# Design review: a helical minibinder against a CENP-V/GFA domain-containing protein

The target is a CENP-V/GFA domain-containing protein from Pleosporomycetidae. The site is a difficult mixture: aromatic and aliphatic side chains from strands, helices and loops form a broad greasy surface, broken up by arginines, a lysine and a glutamate. A binder has to bury hydrophobic groups against the first kind of surface while answering the charges of the second. Everything here, structures and outcomes alike, is computed rather than measured: binding is judged from modelled complexes and how good their interfaces look.

Target sequence: MHLSEFSFSTSTMASPSAPKPASTGSADPPQGKETDSPGSASYSASCHCGAICFTVTLTQPLAQQQPISCNCTICSRNGYLLVYPLRSNLVITQGADVLKSYSFGRKRNLHQFCERCGSSVFFDPRMAEHGESPDLMGVNVRMFKDIKLDELKLKHFDGLNIWPFIDSSA

Starting binder sequence: QREKERRIRLLEEDIRFYEFLFNDVYVPIYTQSEELRNSEEFKRVRRAFAKIILDLEEEIERVKREQ

Backbone model:
């Protein structure tokens, strides 16, 4: 079924020859597409000391997702409860310069933490830097403000038995 | 010998990590609706992971052939 003749009645604003906003000063925020579903949710987050602040937009509210809790040693030691938004839906608003990285094994994945307080903030698989995958970012939901961690429904993953050699390598 | 075996094991477990990302992270995102399941974006995701894994498998074979 083709509905090409169906259109919105946006033509009531005859010709919106409205002047462009000034490119200086307090310009309007970018008019990006409303890319999220009606059920999307945004969260404010920070490390413990507050030096790193960021926002995350999820396509569904966190309560309707299952953050991943992997039992491999890096994940268990960092306390990861990971969701994986697109990197474009993650905005670091403060403290990117105090975000430091740890890597091991083949040294591709970055485990990012606050250098001041040690909070484990991101898991970056660096997909786009290797050229060929949608660019997701692992985000530790323990950093989210105003959520009830004990009410989360977790997806448990047995990384300890799936990649034991990398997991035991430092 | 031992170093070659270590390199191969690291590569094999990297394959398992990308399989985890695909099966447990990407697939659930793109199967939330029929529209996403059939999207061109999900087709690109499937092709991207297939290439990543194929490249790792080819590297394993290259390491096996090293003198």
């Amino acid at each position: 079924m083709h509905l090409s003749e169906f259109s919105f009645s946006t033509s009531t604003m005859a010709s919106p020859s409205a002047p462009k906003p000034a490119s200086t000063g307090s310009a309007d925020p970018p008019q990006g597409k409303e890319t999220d579903s009606p059920g999307s949710a945004s969260y404010s987050a920070s490390c413990h000391c507050g030096a790193i602040c960021f926002t995350v937009t999820l396509t569904q509210p966190l309560a309707q997702q299952q953050p991943i809790s992997c039992n491999c040693t890096i994940c268990s030691r960092n306390g990861y409860l990971l969701v994986y938004p697109l990197r474009s839906n993650l905005v670091i608003t403060q403290g990117a310069d105090v975000l430091k990285s740890y890597s091991f094994g083949r040294k591709r994945n970055l485990h990012q933490f606050c250098e001041r307080c040690g909070s484990s903030v991101f898991f970056d698989p660096r997909m786009a830097e290797h050229g060929e995958s949608p660019d997701l970012m692992g985000v530790n939901v323990r950093m989210f403000k105003d959520i009830k961690l004990d009410e989360l429904k977790l997806k448990h993953f047995d990384g300890l038995n799936i990649w034991p050699f990398i997991d035991s390598s430092a | 010998q031992r170093e070659k075996e270590r390199r191969i094991r690291l590569l094999e477990e990297d394959i398992r990590f990308y399989e985890f990302l695909f099966n447990d992270v990407y697939v659930p995102i793109y199967t939330q609706s029929e529209e996403l399941r059939n999207s061109e974006e999900f087709k690109r995701v499937r092709r991207a992971f297939a290439k990543i894994i194929l490249d790792l498998e080819e590297e394993i074979e290259r390491v096996k052939r090293e003198q």

The binder is a 67-residue minibinder. Its helix 1 supplies most of the starting interface, and helix 3 adds a smaller flank. Each step below is compared with the baseline, meaning the best design so far.

## 1. F20V/L21Q

My guess is that F20V/L21Q weakens binding, and by a large margin in the predictions, so the baseline stands. Both positions are on helix 1. In the baseline, F20 lies against the target's I68, F157 and W163, while L21 only grazes Y84, P125 and M127. The variant has no trustworthy modelled placement, so its new contacts can't be read. A likely factor is that valine is too small to replace the phenylalanine, and glutamine swaps a greasy side chain for a polar one.

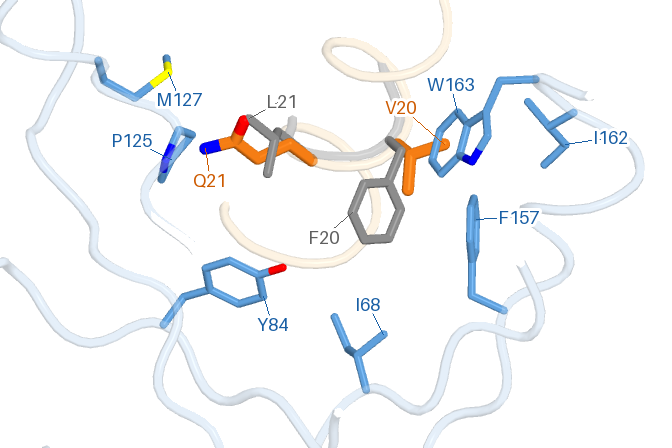
F20V and L21Q laid onto the earlier design's pose, near the target's I68, F157 and W163; the old side chains are gray, the new ones orange and the target's residues blue. Only one of the repeated predictions is pictured each time, with dashes for its possible hydrogen bonds; the discussion ignores those that don't recur across predictions.

## 2. F20S/D24V

F20S/D24V likely makes the binder, relative to the baseline, a much looser binder by prediction, and it is set aside. F20 has the same aromatic and aliphatic neighbors as before. D24, one turn further along helix 1, forms a salt bridge with the target's K155 and also touches F157. Again the variant can't be placed reliably. Serine offers little bulk and valine carries no charge to pair with the lysine, which may explain the loss, though the two mutations can't be separated.

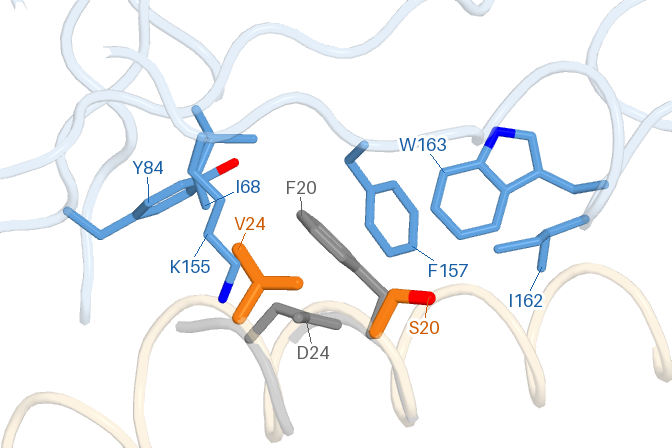
F20S and D24V laid onto the earlier design's pose, with the target's I68, K155, F157 and W163.

## 3. F20M/P28A

The F20M/P28A variant is predicted to lose a great deal of affinity for the target, so the baseline is unchanged. M20 still reaches the target's I68 and F157 but no longer meets W163. P28, near the end of helix 1, has no steady contact with the target before or after the change. The overall pose also differs. Methionine is hydrophobic but not aromatic, and that may matter beside W163; any part played by P28A can't be ruled out.

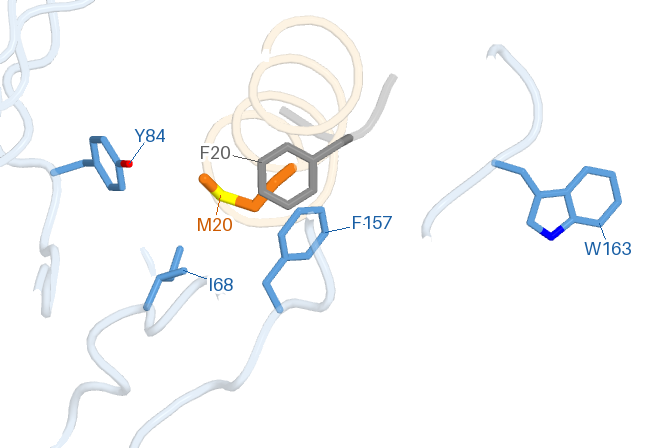
F20M beside the target's I68, Y84, F157 and W163.

## 4. R9K/F17Y

R9K/F17Y binding outlook: likely negative, with a large predicted drop, and the baseline holds. On helix 1, K9 keeps the contact that R9 makes with the target's F165. Y17 keeps F123 and W163 but loses N109, and elsewhere the binder's Y18 comes away from M127 as the pose shifts. Tyrosine adds a polar hydroxyl to a ring in mostly hydrophobic surroundings, a plausible but unproven reason for the drop.

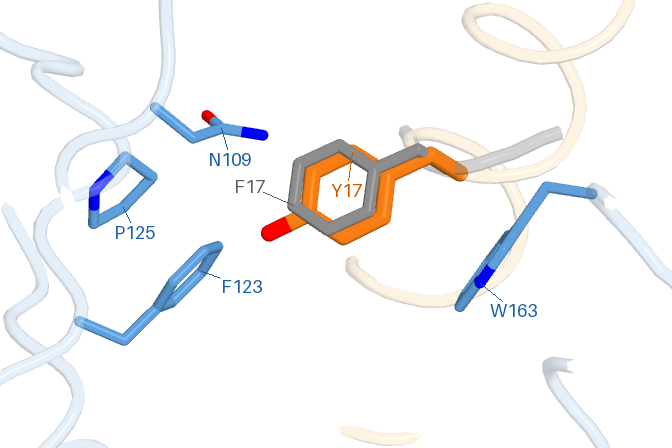
F17Y near the target's N109, F123, P125 and W163.

## 5. R9E/D14L

The thing to know about R9E/D14L is that it greatly weakens the predicted interaction with the target, so neither mutation is kept. E9 loses the contact with the target's F165. D14 had formed a salt bridge with R106, whereas L14 only brushes R108 and E132. The shifted pose brings the binder's L21 onto Y84 and L136, but R6 and L10 both leave F165. Losing the acid that paired with R106 probably contributes, alongside whatever R9E costs.

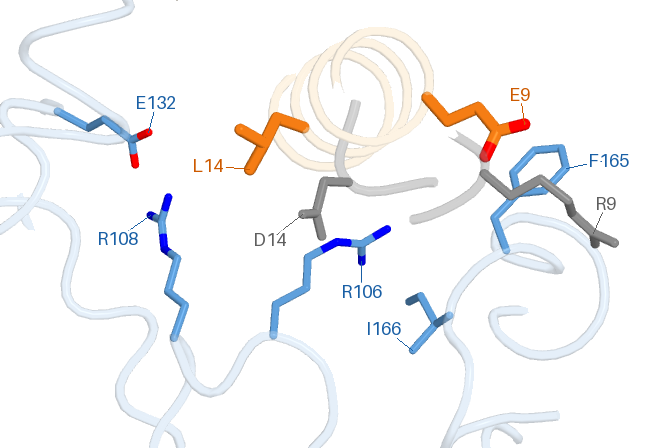
R9E and D14L near the target's R106, R108, E132, F165 and I166.

## 6. R9H/R16V

Annotation for R9H/R16V: affinity-reducing by prediction, a plain loss rather than a large one, and the baseline remains. Both new side chains keep the old partners: H9 still meets the target's F165, and V16 still meets I162. The changes show up elsewhere on helix 1, where D14 no longer lies against R106, F17 leaves N109 and F20 leaves W163. The direct contacts don't explain the loss; it may come from this wider shift.

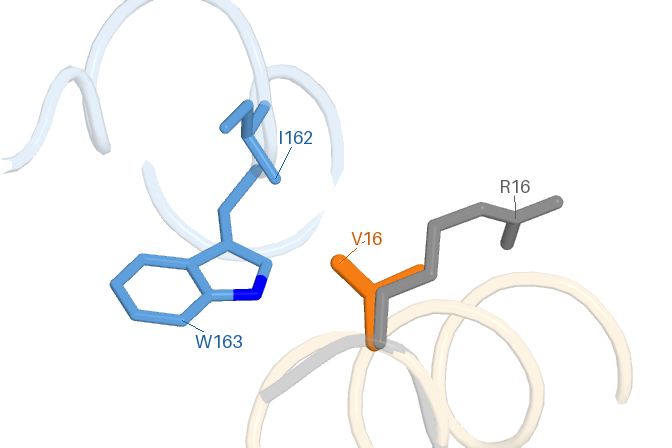
R16V with the old binder laid onto the new pose, beside the target's I162 and W163.

## 7. R6K/F17M

My guess is that R6K/F17M weakens binding, again a plain predicted loss, and the baseline is retained. K6 keeps the contact with the target's F165 that R6 had. M17 holds on to W163 but gives up N109 and F123. A new hydrogen bond from the binder's Q32 to the target's Q60, and contact between L21 and Y84, don't make up for it. Replacing an aromatic ring with a flexible chain is a reasonable suspect, though R6K came with it.

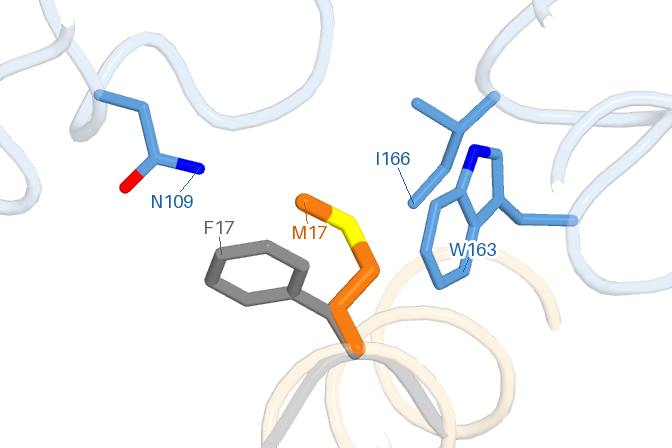
F17M with the old binder laid onto the new pose, near the target's N109, W163 and I166.

## 8. D14E/R46K

D14E/R46K likely makes the binder, relative to the baseline, a tighter binder by prediction. Both mutations are carried forward. E14 keeps the salt bridge with the target's R106, as expected when one acid replaces another. Position 46, on helix 3, has no steady contact before or after. In the adjusted pose, the binder's Y18 trades a hydrogen bond with R108 for contact with H130, Y26 reaches M127 and R44 reaches E132. The contacts don't show which mutation is responsible.

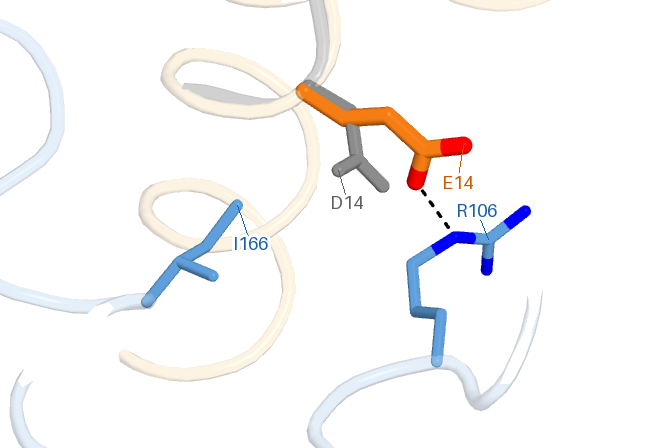
D14E with the old binder laid onto the new pose, near the target's R106 and I166.

## 9. L10E/E13D

The L10E/E13D variant is predicted to keep roughly the affinity of the baseline, which therefore stays as it is. E10 still touches the target's F165 but not I166. D13 keeps W163, F165 and I166 in reach, yet its side chain now hydrogen-bonds only to the backbone of F165, where E13 also bonded to that of I166. R6, R16 and Y18 each lose a contact too. The contacts alone would suggest a cost, and they don't explain why none is predicted.

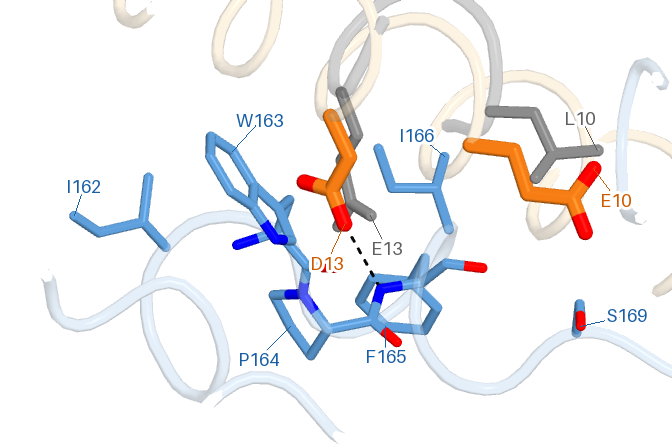
L10E and E13D near the target's I162, W163, P164, F165 and I166.

## 10. R16T/R44F

R16T/R44F binding outlook: likely negative, by a wide predicted margin, so the baseline is kept. R16 touches the target's I162 and hydrogen-bonds to its backbone; T16 hydrogen-bonds to W163 instead. On helix 3, R44 forms a salt bridge with E132, while F44 turns to A18, P19 and S133. The binder's Y18 also loses H130. Phenylalanine can't answer the glutamate's charge, which may be part of the cost, but R16T can't be excluded.

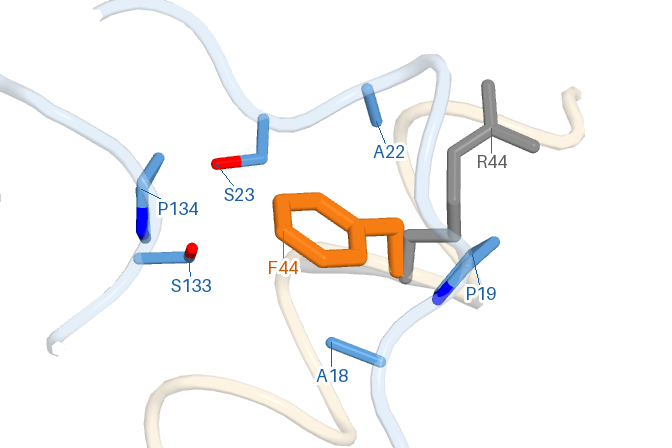
R44F with the old binder laid onto the new pose, near the target's A18, P19, S133 and P134.

## 11. L21M/E41K

The thing to know about L21M/E41K is that it strengthens the predicted interaction with the target, and both mutations join the baseline. L21 had only light contact with the target's P125 and M127, whereas M21 settles against Y84 and L136. On helix 3, E41 gives up its contact with P134, and K41 finds no steady replacement. Y30 gains a hydrogen bond to the backbone of Y84, while Y26 loses one to the backbone of P134. Methionine's longer hydrophobic chain may help at position 21, though the pairing leaves the credit open.

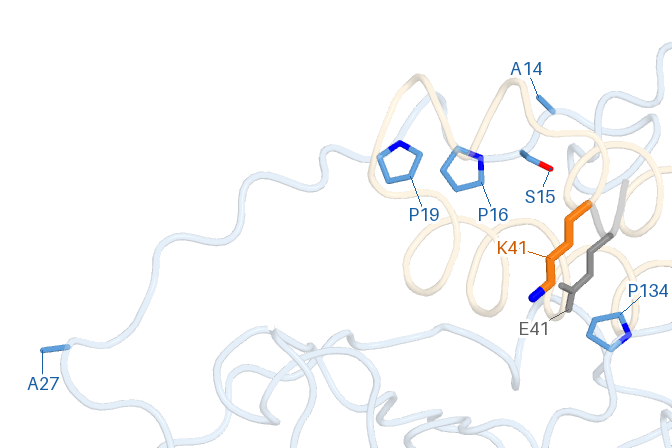
E41K near the target's P16, P19 and P134.

## 12. Q32L/K46R

Annotation for Q32L/K46R: strongly affinity-reducing by prediction, so the baseline is untouched. In the loop after helix 1, Q32 hydrogen-bonds to the target's Q60, and L32 only skims it. On helix 3, K46 lies against F6, while R46 has just a slight contact with M13. The binder's Y18 also loses M127 and H130. Leucine can't form the side-chain hydrogen bond that glutamine made, a likely contributor, but the arginine may matter as well.

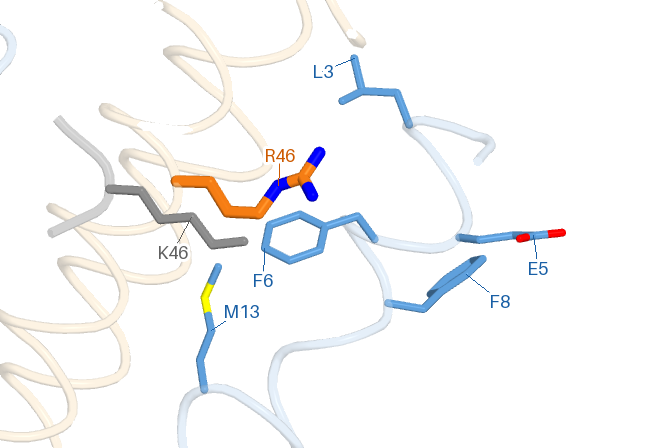
K46R near the target's F6, F8 and M13.

## 13. L11I/T31V

My guess is that L11I/T31V strengthens binding, a plain predicted gain, and both mutations are carried forward. L11, on helix 1, makes only faint contact with the target's R106; I11 rests against it more firmly. T31, in the loop after that helix, has no steady contact in either form. The backbone of E13 also gains a hydrogen bond to W163. The closer fit at position 11 may help, but T31V's share is unknown.

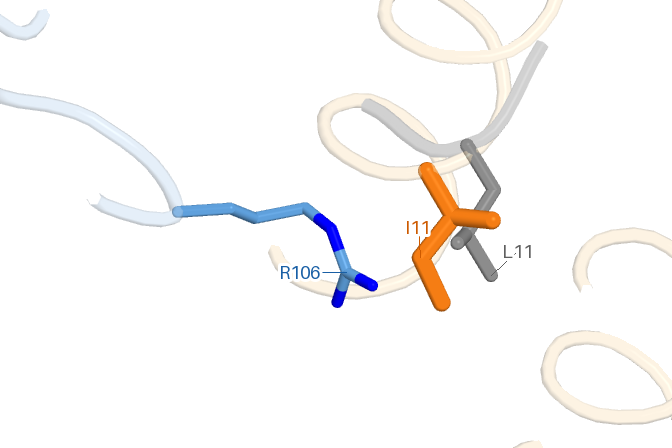
L11I beside the target's R106.

## 14. Y26R/Y30E

Y26R/Y30E likely makes the binder, relative to the baseline, a far looser binder by prediction, and it goes no further. Both tyrosines are near the end of helix 1. Y26 lies against the target's P134 and L136; Y30 also meets L136 and hydrogen-bonds to the backbone of Y84 and L86. R26 gains a salt bridge with E132 and a hydrogen bond to the backbone of S133, while E30 moves to P134. Those polar gains apparently don't repay the loss of two aromatic side chains from a largely hydrophobic patch.

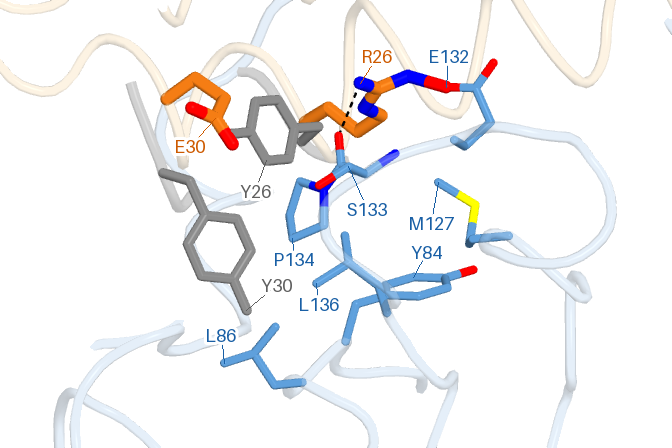
Y26R and Y30E near the target's Y84, L86, E132, P134 and L136.

## 15. E19F/I29Q

The E19F/I29Q variant is predicted to keep about the affinity of the baseline, so that design stays in place. Position 19 on helix 1 touches the target's F6 as either glutamate or phenylalanine. I29 barely meets T59, while Q29 hydrogen-bonds to the backbone of Y84. Both changes look harmless or mildly helpful on paper, and the contacts don't explain why they bring no predicted gain.

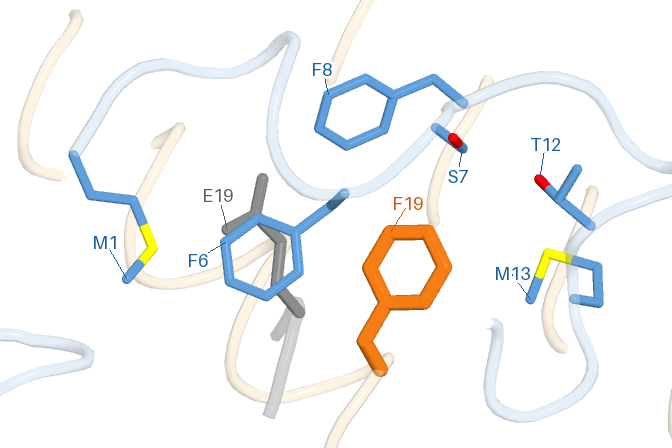
E19F near the target's M1, F6, F8 and M13.

## 16. F20L/F22W

F20L/F22W binding outlook: likely negative, with a large predicted loss, and the baseline is kept. L20 retains the target's F157 and W163 but loses I68. W22 leaves F6 for F8, and nearby the binder's E19 loses F6 and F17 loses N109. Leucine is smaller than phenylalanine and has no ring, which may leave this pocket less well filled; the bulkier tryptophan could also contribute.

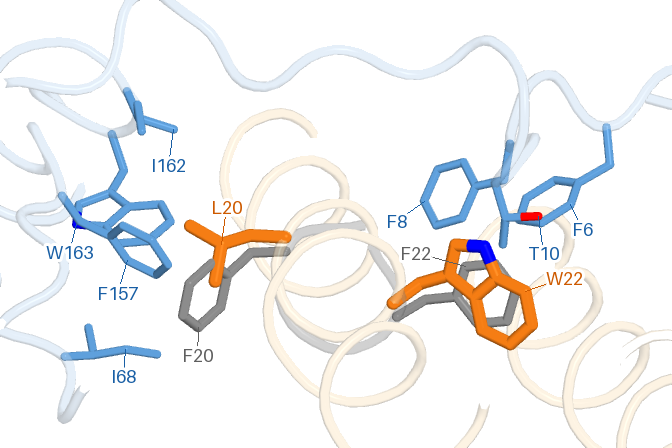
F20L and F22W near the target's F6, F8, I68, F157 and W163.

## The resulting design

The best design is the one reached at step 13. It differs from the start by L11I, D14E, L21M, T31V, E41K and R46K, and is predicted to bind far better than the starting design.

Final binder sequence: QREKERRIRLIEEEIRFYEFMFNDVYVPIYVQSEELRNSEKFKRVKRAFAKIILDLEEEIERVKREQ

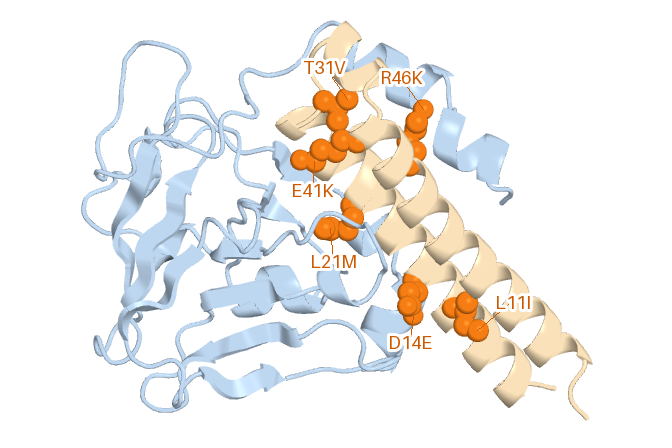
The whole final complex, with the target in pale blue, the binder in pale orange and the side chains that differ from the start as orange spheres.

## What this target wants from a binder

The predictions favor a helix 1 that presents aromatic side chains to the target's hydrophobic surface. F20, set among I68, F157 and W163, is the clearest case: valine, serine, methionine and leucine all come with large predicted losses, though always beside a second mutation. F17, near F123 and W163, looks similar, since tyrosine and methionine both appear in weaker variants. Y26 and Y30 seem worth keeping against P134, L136 and the backbone of Y84 and L86, but they were only changed together.

Charges should match their partners. An acid at position 14 suits R106: glutamate appears in an improved design and leucine in a much weaker one. D24 opposite K155 and R44 opposite E132 follow the same logic, each with weaker support from a single paired step. R16, beside I162, is also best left alone, as valine and threonine both occur in weaker variants.

At the edges, methionine at 21 and isoleucine at 11 are sensible choices, with credit shared with their partner mutations. Lysine at 46 is favored over arginine in both steps that compare them, again never in isolation. Positions 10, 13, 19 and 29 appear more tolerant, at least in the pairs tried. What to avoid is shrinking or replacing the central aromatics, removing a charge that has a partner, or trusting a new polar contact to pay for lost hydrophobic cover.